# Antibody substitutions against a MoaD/ThiS family protein from Paenibacillaceae

Target sequence: MRIEASVPGLLTDCTGGRAKFPLEADTLREALDRMFSDYPLLKRHVYNENGEVRKHVLLCYNKDNIDWLDDLDIPLRPGDKLFVMQLVSGG

Starting Fv, with heavy (HC) and light (LC) chains each numbered sequentially: VH: QVQLQQSDAELVKPGASVKISCKASGYTSEIPFIHWVKQKPEQGLEWIGYIWIYSGKGKYNEKFKGKATLTADKSSSTAYMQLNSLTSEDSAVYFCKMNDGPYWGQGTTLTVSS VL: DIVMTQSQKFMSTSLGNRVSVTCKASQNILNYVAWFQQKPGQSPKTLIYSASIRASGVPDRFTGSGSGTDFTLTINNVQSEDLAEYFCQQYDDLPFTFGGGTKLEIK

Folding the sequences together gives this model.
Amino acid sequence: MRIEASVPGLLTDCTGGRAKFPLEADTLREALDRMFSDYPLLKRHVYNENGEVRKHVLLCYNKDNIDWLDDLDIPLRPGDKLFVMQLVSGG
Amino acid sequence: QVQLQQSDAELVKPGASVKISCKASGYTSEIPFIHWVKQKPEQGLEWIGYIWIYSGKGKYNEKFKGKATLTADKSSSTAYMQLNSLTSEDSAVYFCKMNDGPYWGQGTTLTVSS
Amino acid sequence: DIVMTQSQKFMSTSLGNRVSVTCKASQNILNYVAWFQQKPGQSPKTLIYSASIRASGVPDRFTGSGSGTDFTLTINNVQSEDLAEYFCQQYDDLPFTFGGGTKLEIK
Repeated sequence: MRIEASVPGLLTDCTGGRAKFPLEADTLREALDRMFSDYPLLKRHVYNENGEVRKHVLLCYNKDNIDWLDDLDIPLRPGDKLFVMQLVSGG
Repeated sequence: QVQLQQSDAELVKPGASVKISCKASGYTSEIPFIHWVKQKPEQGLEWIGYIWIYSGKGKYNEKFKGKATLTADKSSSTAYMQLNSLTSEDSAVYFCKMNDGPYWGQGTTLTVSS
Repeated sequence: DIVMTQSQKFMSTSLGNRVSVTCKASQNILNYVAWFQQKPGQSPKTLIYSASIRASGVPDRFTGSGSGTDFTLTINNVQSEDLAEYFCQQYDDLPFTFGGGTKLEIK
């Protein structure tokens, strides 16, 4: 399944200059694993040294923070989106 | 342009509760997060917490757990902060701020007076 | 909690001068710092985020610098409308915390 991922403008240097890009995956877990495997610099900006998502960053699947989901083995559907978002930005 | 319109000033007695609103408009983000900030006269700013309007979920400064309850109504794009068991220490100006952009709400003055 | 210290509570300057407002974090917070301007009787306005990036609509005479624990907001060519209180904020870890503020006077 092909879905769209997006990052904020400050992180486009980590994703080959692209603010939006496709991912091929069957589940949300697989999509997250592929995104950070493809873009290891993005992973460094999202995760701290302890492997935790930074407190000012959110990984959102459609309109849900993934931290609020019970299970990441969610089958992907056409038009699903994965966002990296920031709690503090200036526009 | 993002605009955050807060509810009017409140004058309340100790022990009461109050609910302050923050209506967001003009945003282009699909997932608006609203921060709440307290400012007492001649003092700095304190972060209370944030809420994601679509989920009604967020996080609190531990200092404000039990004092503040953050809720949202996604259909009206409005965030709410309820303050309980009010004392004079709760007298302050309360601001909302969206996660993206330079703008804050206009502030809501709460006065707790016996 | 991460403590943000603005050691100068008051600063005074003249029109056209350059002024620097400092902020020190109690631990390494990388570049996760924002700066806010609050003019008398008004709500705050975001000036800088990510230590050095100007928010939308902020004049280029406002610059931010620093990383780790030491951060500076610099105002070049100070204007009369820059009369305000300036706050730093860290957003590296919860709870997000603000500095105590620096009031800028213009003579």

Every structure, gain, loss and tie described here is computed, not measured.

## The LC beside target His56 and the tail

LC Ala34, in CDR1, only grazes target Val88. What does LC A34R do?

Computed binding goes down, and the starting sequence remains the working design. The arginine reaches Val88 and hydrogen-bonds to the backbone of Gly91, the end of the target's tail. However, the bonds from HC Asp100 to Gly91 and from LC Ser56 to Gly90 vanish, suggesting that the long side chain displaces the tail.

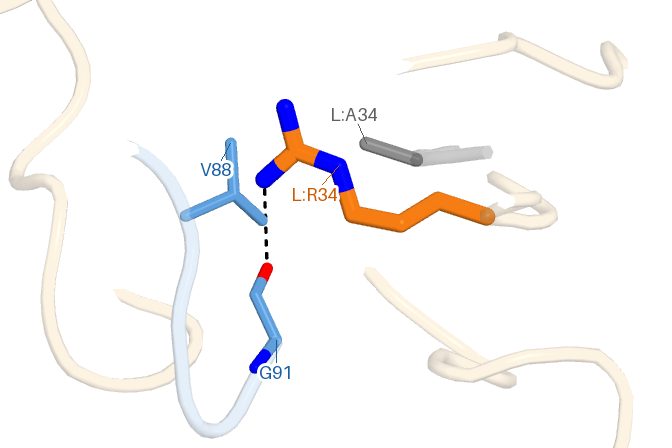
LC A34R near target Val88 and Gly91, with the old side chain gray, the new one orange and target residues blue. Throughout, dashed lines are the polar contacts of just the one model drawn; the description keeps to bonds found in a majority of the models.

LC Tyr91, in CDR3, lies against target His56 and Val88, and its backbone hydrogen-bonds to His56. How does LC Y91F fare?

It is predicted to be deleterious. Phenylalanine keeps those contacts, though LC Leu94 loses target Lys55. The hydroxyl seems to matter, but the contacts do not show how.

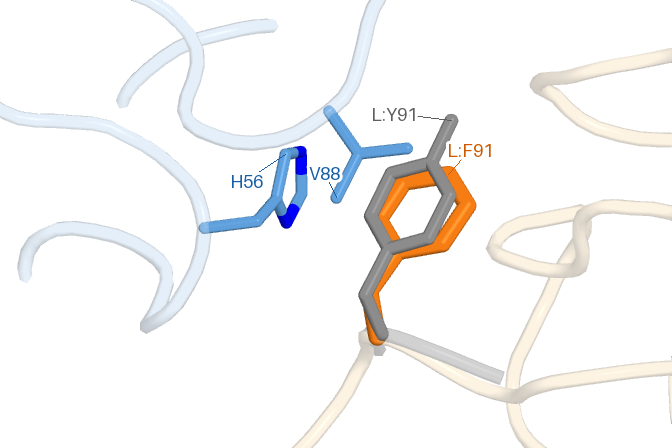
LC Y91F beside target His56 and Val88.

LC Tyr32, in CDR1, rests against target Arg54 and His56. What follows from LC Y32M?

The mutant comes out behind in the prediction. Methionine touches the same residues, so a flat ring may simply fit them better than a flexible chain.

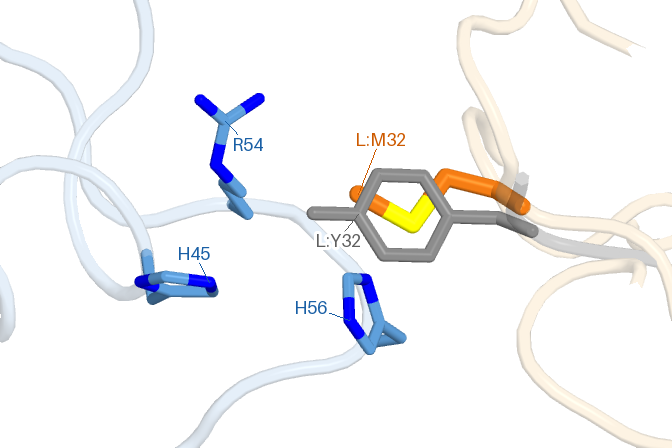
LC Y32M with target His45, Arg54 and His56.

## HC CDR3 and the surrounding loops

HC Gly101, in CDR3, shares a backbone hydrogen bond with target Ser89, and LC Ala55, in CDR2, touches target Gly90. What is the effect of HC G101L + LC A55F?

The modelled interface deteriorates sharply. Phenylalanine still meets Gly90, but leucine finds no lasting contact, and HC Asp100 and LC Ser56 lose their bonds to the tail. Added bulk probably crowds it, though neither substitution can be blamed alone.

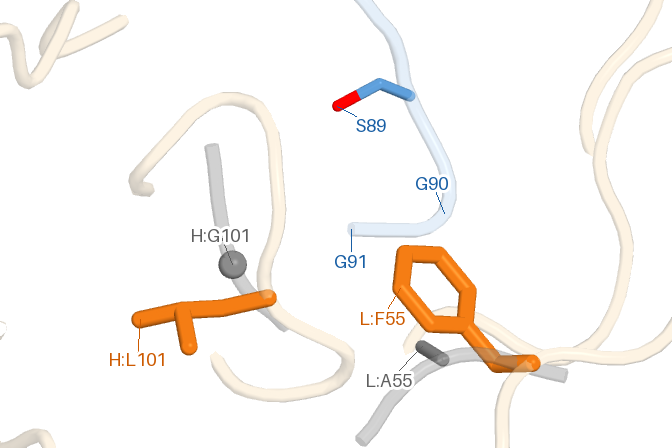
HC G101L + LC A55F around target Ser89, Gly90 and Gly91.

In the CDR1 loops, HC Ile31 brushes target Met85 and LC Leu30 brushes target Arg54. What about HC I31L + LC L30P?

The pair is predicted to be neutral and is not kept. Leucine loses the faint contact and proline retains its own, so little seems to depend on either here.

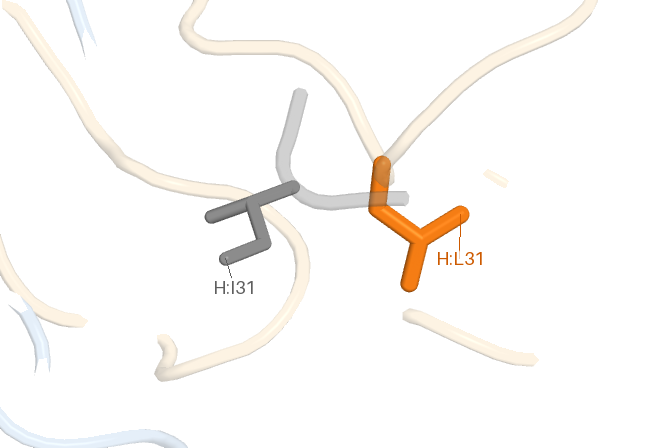
HC I31L, with the previous binder superimposed on the new pose and no target residue near enough to draw.

HC Tyr50, in CDR2, contacts target Leu87. LC Tyr32 covers target Arg54 and His56, while LC Asp92 skims target Lys55 and His56. How does HC Y50V + LC Y32R + LC D92M compare?

It falls far behind in the prediction, and its position on the target is too uncertain to assign contacts. Removing two rings and making the binder more positive beside a basic loop are plausible causes.

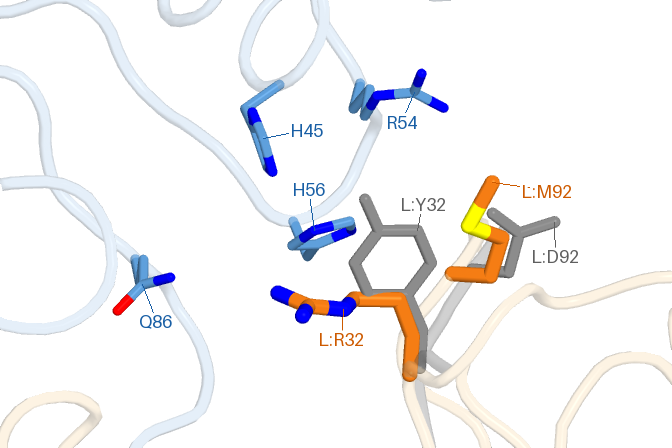
LC Y32R + LC D92M, superimposed on the working design's pose, near target His45, Arg54, His56 and Gln86.

HC Gly101 bonds to target Ser89 through its backbone. What happens with HC G101A alone?

Computed binding holds about level, and the working design stays. Alanine trades that bond for light contact with the tail. HC Asn99 and Asp100 gain backbone bonds to target Ser89 and Gly91 as Asp100 loses its earlier ones, and HC Glu30 pairs with target Lys81. A methyl group apparently fits with some rearrangement.

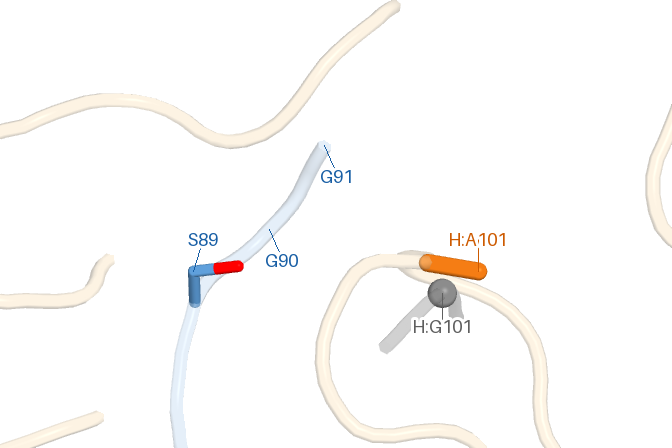
HC G101A beside target Ser89, Gly90 and Gly91.

Near the bond between HC Gly101 and target Ser89, framework residue LC Tyr49 lies against target Leu10, Ser89 and Gly90. LC Leu94, in CDR3, touches target Lys55. What does HC G101N + LC Y49L + LC L94N do?

The modelled interface deteriorates. Both asparagines make only glancing contacts, and the leucine meets target Leu10, Val88 and Gly91. HC Asn99 and Asp100 lose bonds to Ser89, so a shifted tail may be responsible.

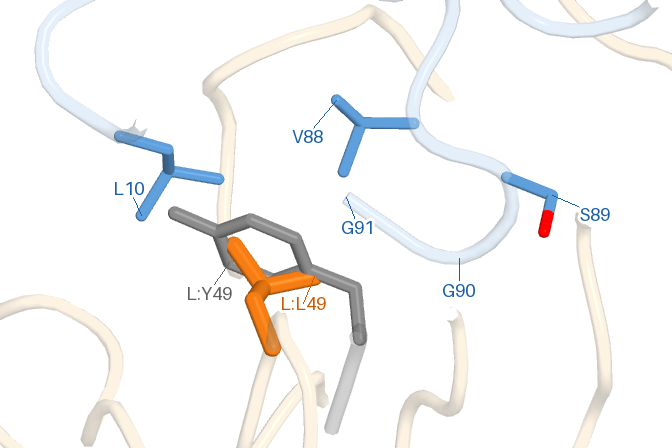
LC Y49L with target Leu10 and the Val88 to Gly91 stretch.

## The CDR2 loops and the target's hydrophobic face

In the CDR2 loops, HC Lys57 leans on target Trp68 and LC Ser50 just reaches target Leu10. How does HC K57Q + LC S50D fare?

The pair is predicted to be beneficial and becomes the working design. Glutamine keeps Trp68 and hydrogen-bonds to target Asp64 and the Asn65 backbone, while the aspartate has no persistent partner. The amide's new bonds are a likely explanation, although the two substitutions are not tested separately.

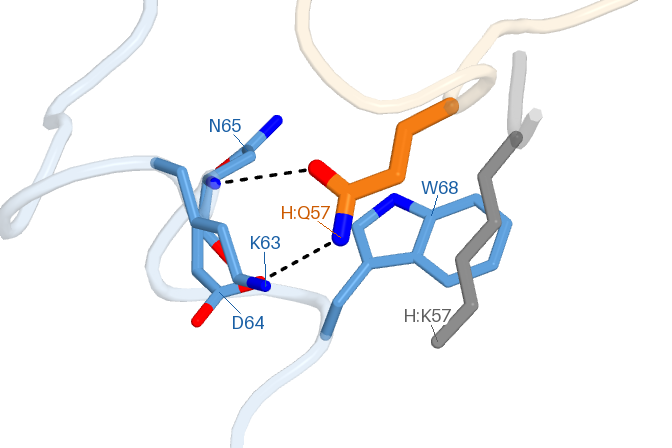
HC K57Q with target Lys63, Asp64, Asn65 and Trp68.

LC Ile53, in CDR2, now grazes target Leu10, and LC Tyr91 holds target His56 and Val88. What comes of LC I53M + LC Y91D?

Computed binding goes down steeply. Methionine loses Leu10, aspartate keeps only Val88, and the hydrogen bonds of HC Gln57 disappear too. Stripping the ring from His56 and placing a charge beside a hydrophobic valine probably both hurt.

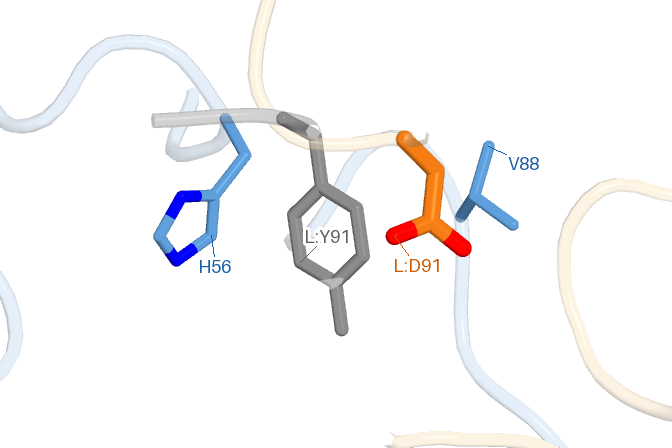
LC Y91D beside target His56 and Val88.

HC Phe33, in CDR1, sits on target Leu58, Met85 and Leu87. HC Gly101 bonds to target Ser89, and LC Asn31 has no regular partner. What is the result of HC F33L + HC G101A + LC N31K?

This mutant comes out ahead in the prediction, and all three substitutions join the working design. Leucine keeps the same hydrophobic partners, lysine brushes target His45, and alanine brings the tail rebonding seen before. LC Asp50 now hydrogen-bonds to target Gln86. Since G101A alone was neutral earlier, the gain may come from the other two or from the combination.

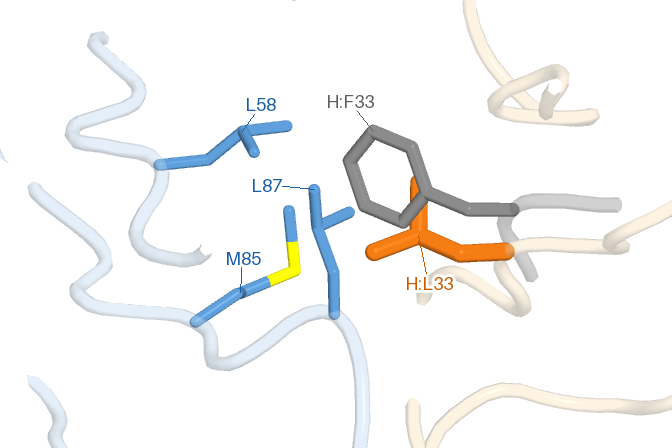
HC F33L against target Leu58, Met85 and Leu87.

## HC Asp100 and the walls around the tail

HC Asp100 now shares a backbone bond with target Gly91, and LC Ala55 touches target Gly90. What does HC D100Y + LC A55Y do?

It is predicted to be deleterious. HC Tyr100 contacts target Met85, Gly90 and Gly91 and bonds to the Gln86 backbone, while LC Tyr55 bonds to the Ser89 backbone. Yet HC His35 loses its bond to target Leu87, and HC Asn99 its bonds to Ser89. The rings seem to gain contacts by unseating the tail.

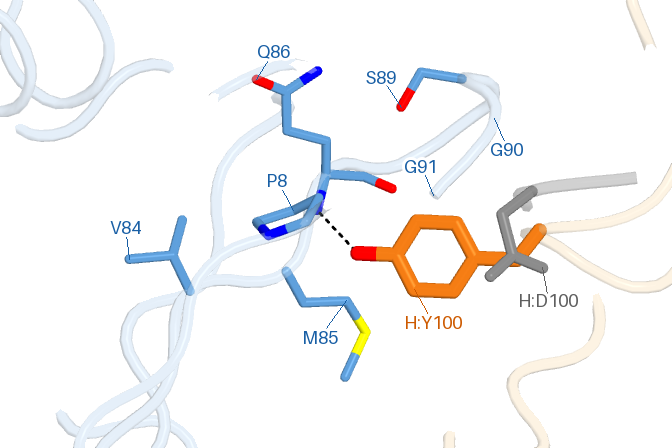
HC D100Y with target Pro8, Val84, Met85, Gln86, Ser89, Gly90 and Gly91.

HC Asp100 holds target Gly91, while LC Tyr32 covers target Arg54 and His56 and now hydrogen-bonds to Arg54. How does HC D100R + LC Y32F compare?

The modelled interface deteriorates badly, and the binder docks differently. The arginine forms a salt bridge with target Asp38 but sits close to the like charge of target Arg34, and the phenylalanine meets target Lys43. Reversing a charge and removing a bonding hydroxyl may together undermine the original pose.

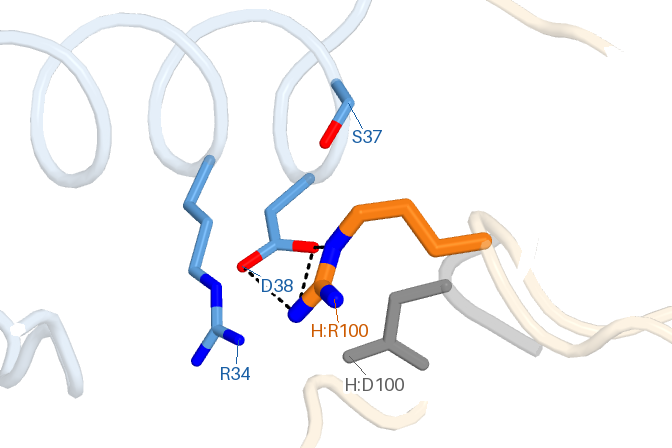
HC D100R near target Arg34, Ser37 and Asp38, with the previous binder superimposed on the new pose.

HC Asp100 bonds to target Gly91 through its main chain. What happens with HC D100T alone?

Computed binding goes down. Threonine keeps the bond, so the contacts leave the drop unexplained. Aspartate's charge or its influence on loop shape may matter.

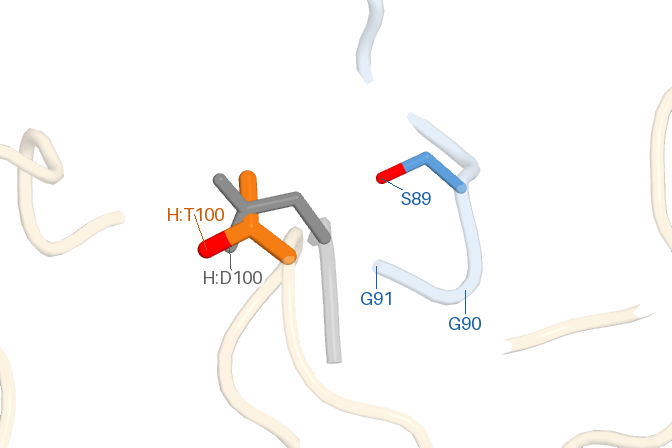
HC D100T beside target Ser89, Gly90 and Gly91.

LC Tyr49 lies along target Ser89 and Gly90, and LC Tyr91 against target His56 and Val88. What about LC Y49R + LC Y91F?

The mutant lands far behind in the prediction. Arginine adds contact with target Leu10 and a bond to the Gly90 backbone, while phenylalanine keeps its backbone bond to His56 but no longer packs there. HC Asn99 loses Ser89, and LC Asp50 loses target Gln86. Y91F was already unfavorable alone, and the arginine may add to that by shifting the tail.

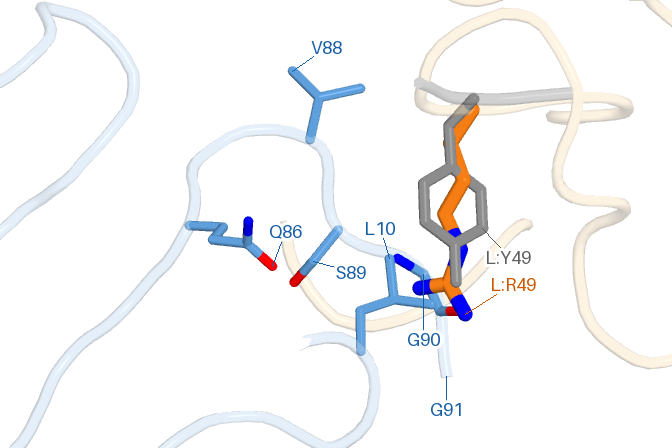
LC Y49R with target Leu10, Gln86 and the Val88 to Gly91 stretch.

HC Asp100 meets target Gly91, and LC Tyr49 flanks target Ser89 and Gly90. What follows from HC D100S + LC Y49L?

The pair is predicted to be strongly deleterious. Serine has no lasting contact, and leucine touches target Leu10 and Gly91 instead. HC His35 and Asn99 lose their bonds to target Leu87 and Ser89, suggesting that the tail has lost support on both sides.

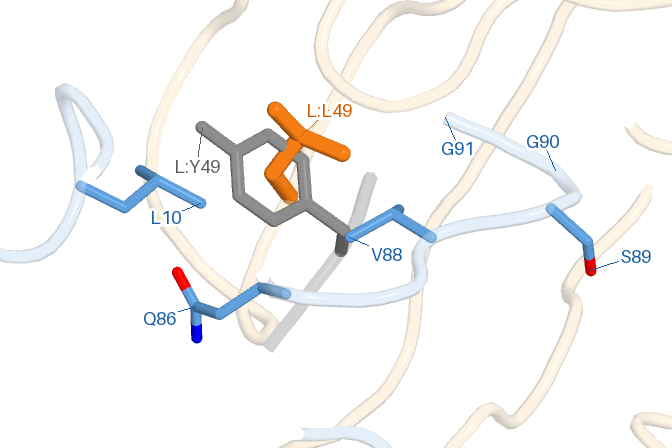
LC Y49L near target Leu10, Gln86 and the Val88 to Gly91 stretch.

## HC CDR2 near target Cys60

HC Trp52 spans target Cys60, Lys63, Asp64 and Met85. How does HC W52L fare?

Computed binding goes up, and the mutant becomes the working design. Leucine contacts target Leu58 instead, while HC Glu30 gains a salt bridge to target Lys20, despite also nearing target Glu4. The smaller side chain may let the HC settle more comfortably against the target's strands.

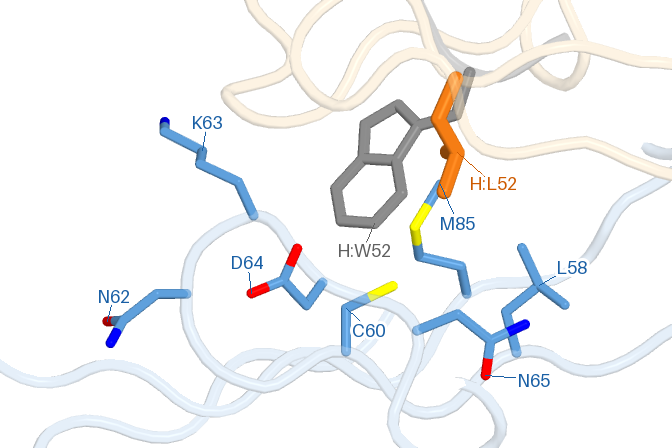
HC W52L with target Leu58, Cys60, Asn62, Lys63, Asp64, Asn65 and Met85.

## What the target asks of a binder

The best design carries HC F33L + W52L + K57Q + G101A and LC N31K + S50D. Its modelled interface is confident, and it comes out far ahead of the start in the prediction.

Final sequences: VH: QVQLQQSDAELVKPGASVKISCKASGYTSEIPLIHWVKQKPEQGLEWIGYILIYSGQGKYNEKFKGKATLTADKSSSTAYMQLNSLTSEDSAVYFCKMNDAPYWGQGTTLTVSS VL: DIVMTQSQKFMSTSLGNRVSVTCKASQNILKYVAWFQQKPGQSPKTLIYDASIRASGVPDRFTGSGSGTDFTLTINNVQSEDLAEYFCQQYDDLPFTFGGGTKLEIK

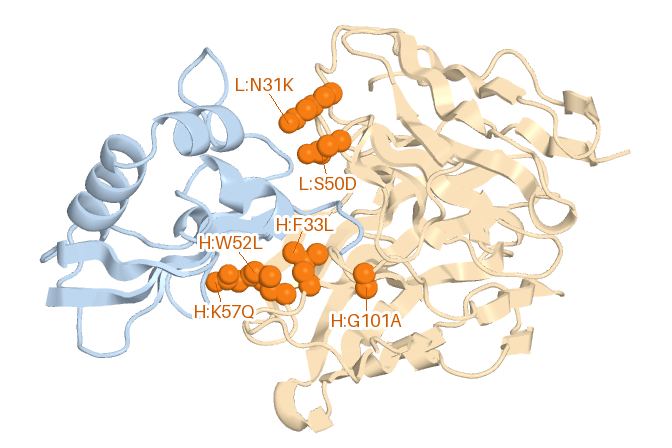
The final complex, with the target pale blue, the binder pale orange and side chains that differ from the start as orange spheres.

The predictions favor hydrophobic cover for target Leu58, Met85 and Leu87, supplied by HC Leu33, Tyr50 and Leu52, with leucine preferred to tryptophan at HC 52. They favor tyrosines at LC 32 and 91 against target Arg54, His56 and Val88. At the rim, the best model uses polar partners: HC Gln57 for target Asp64 and Asn65, HC Glu30 for target Lys20 and Lys81, and LC Asp50 for target Gln86.

The target's tail, Leu87 to Gly91, is held largely through its backbone by HC His35, Asn99 and Asp100 and LC Ser56. Here the predictions favor keeping aspartate at HC 100, tyrosine at LC 49 and small residues at HC 101, LC 34 and LC 55, though the evidence for LC 49 and 55 comes only from combined substitutions. They disfavor bulky additions that win new contacts at the cost of the tail's existing hydrogen bonds.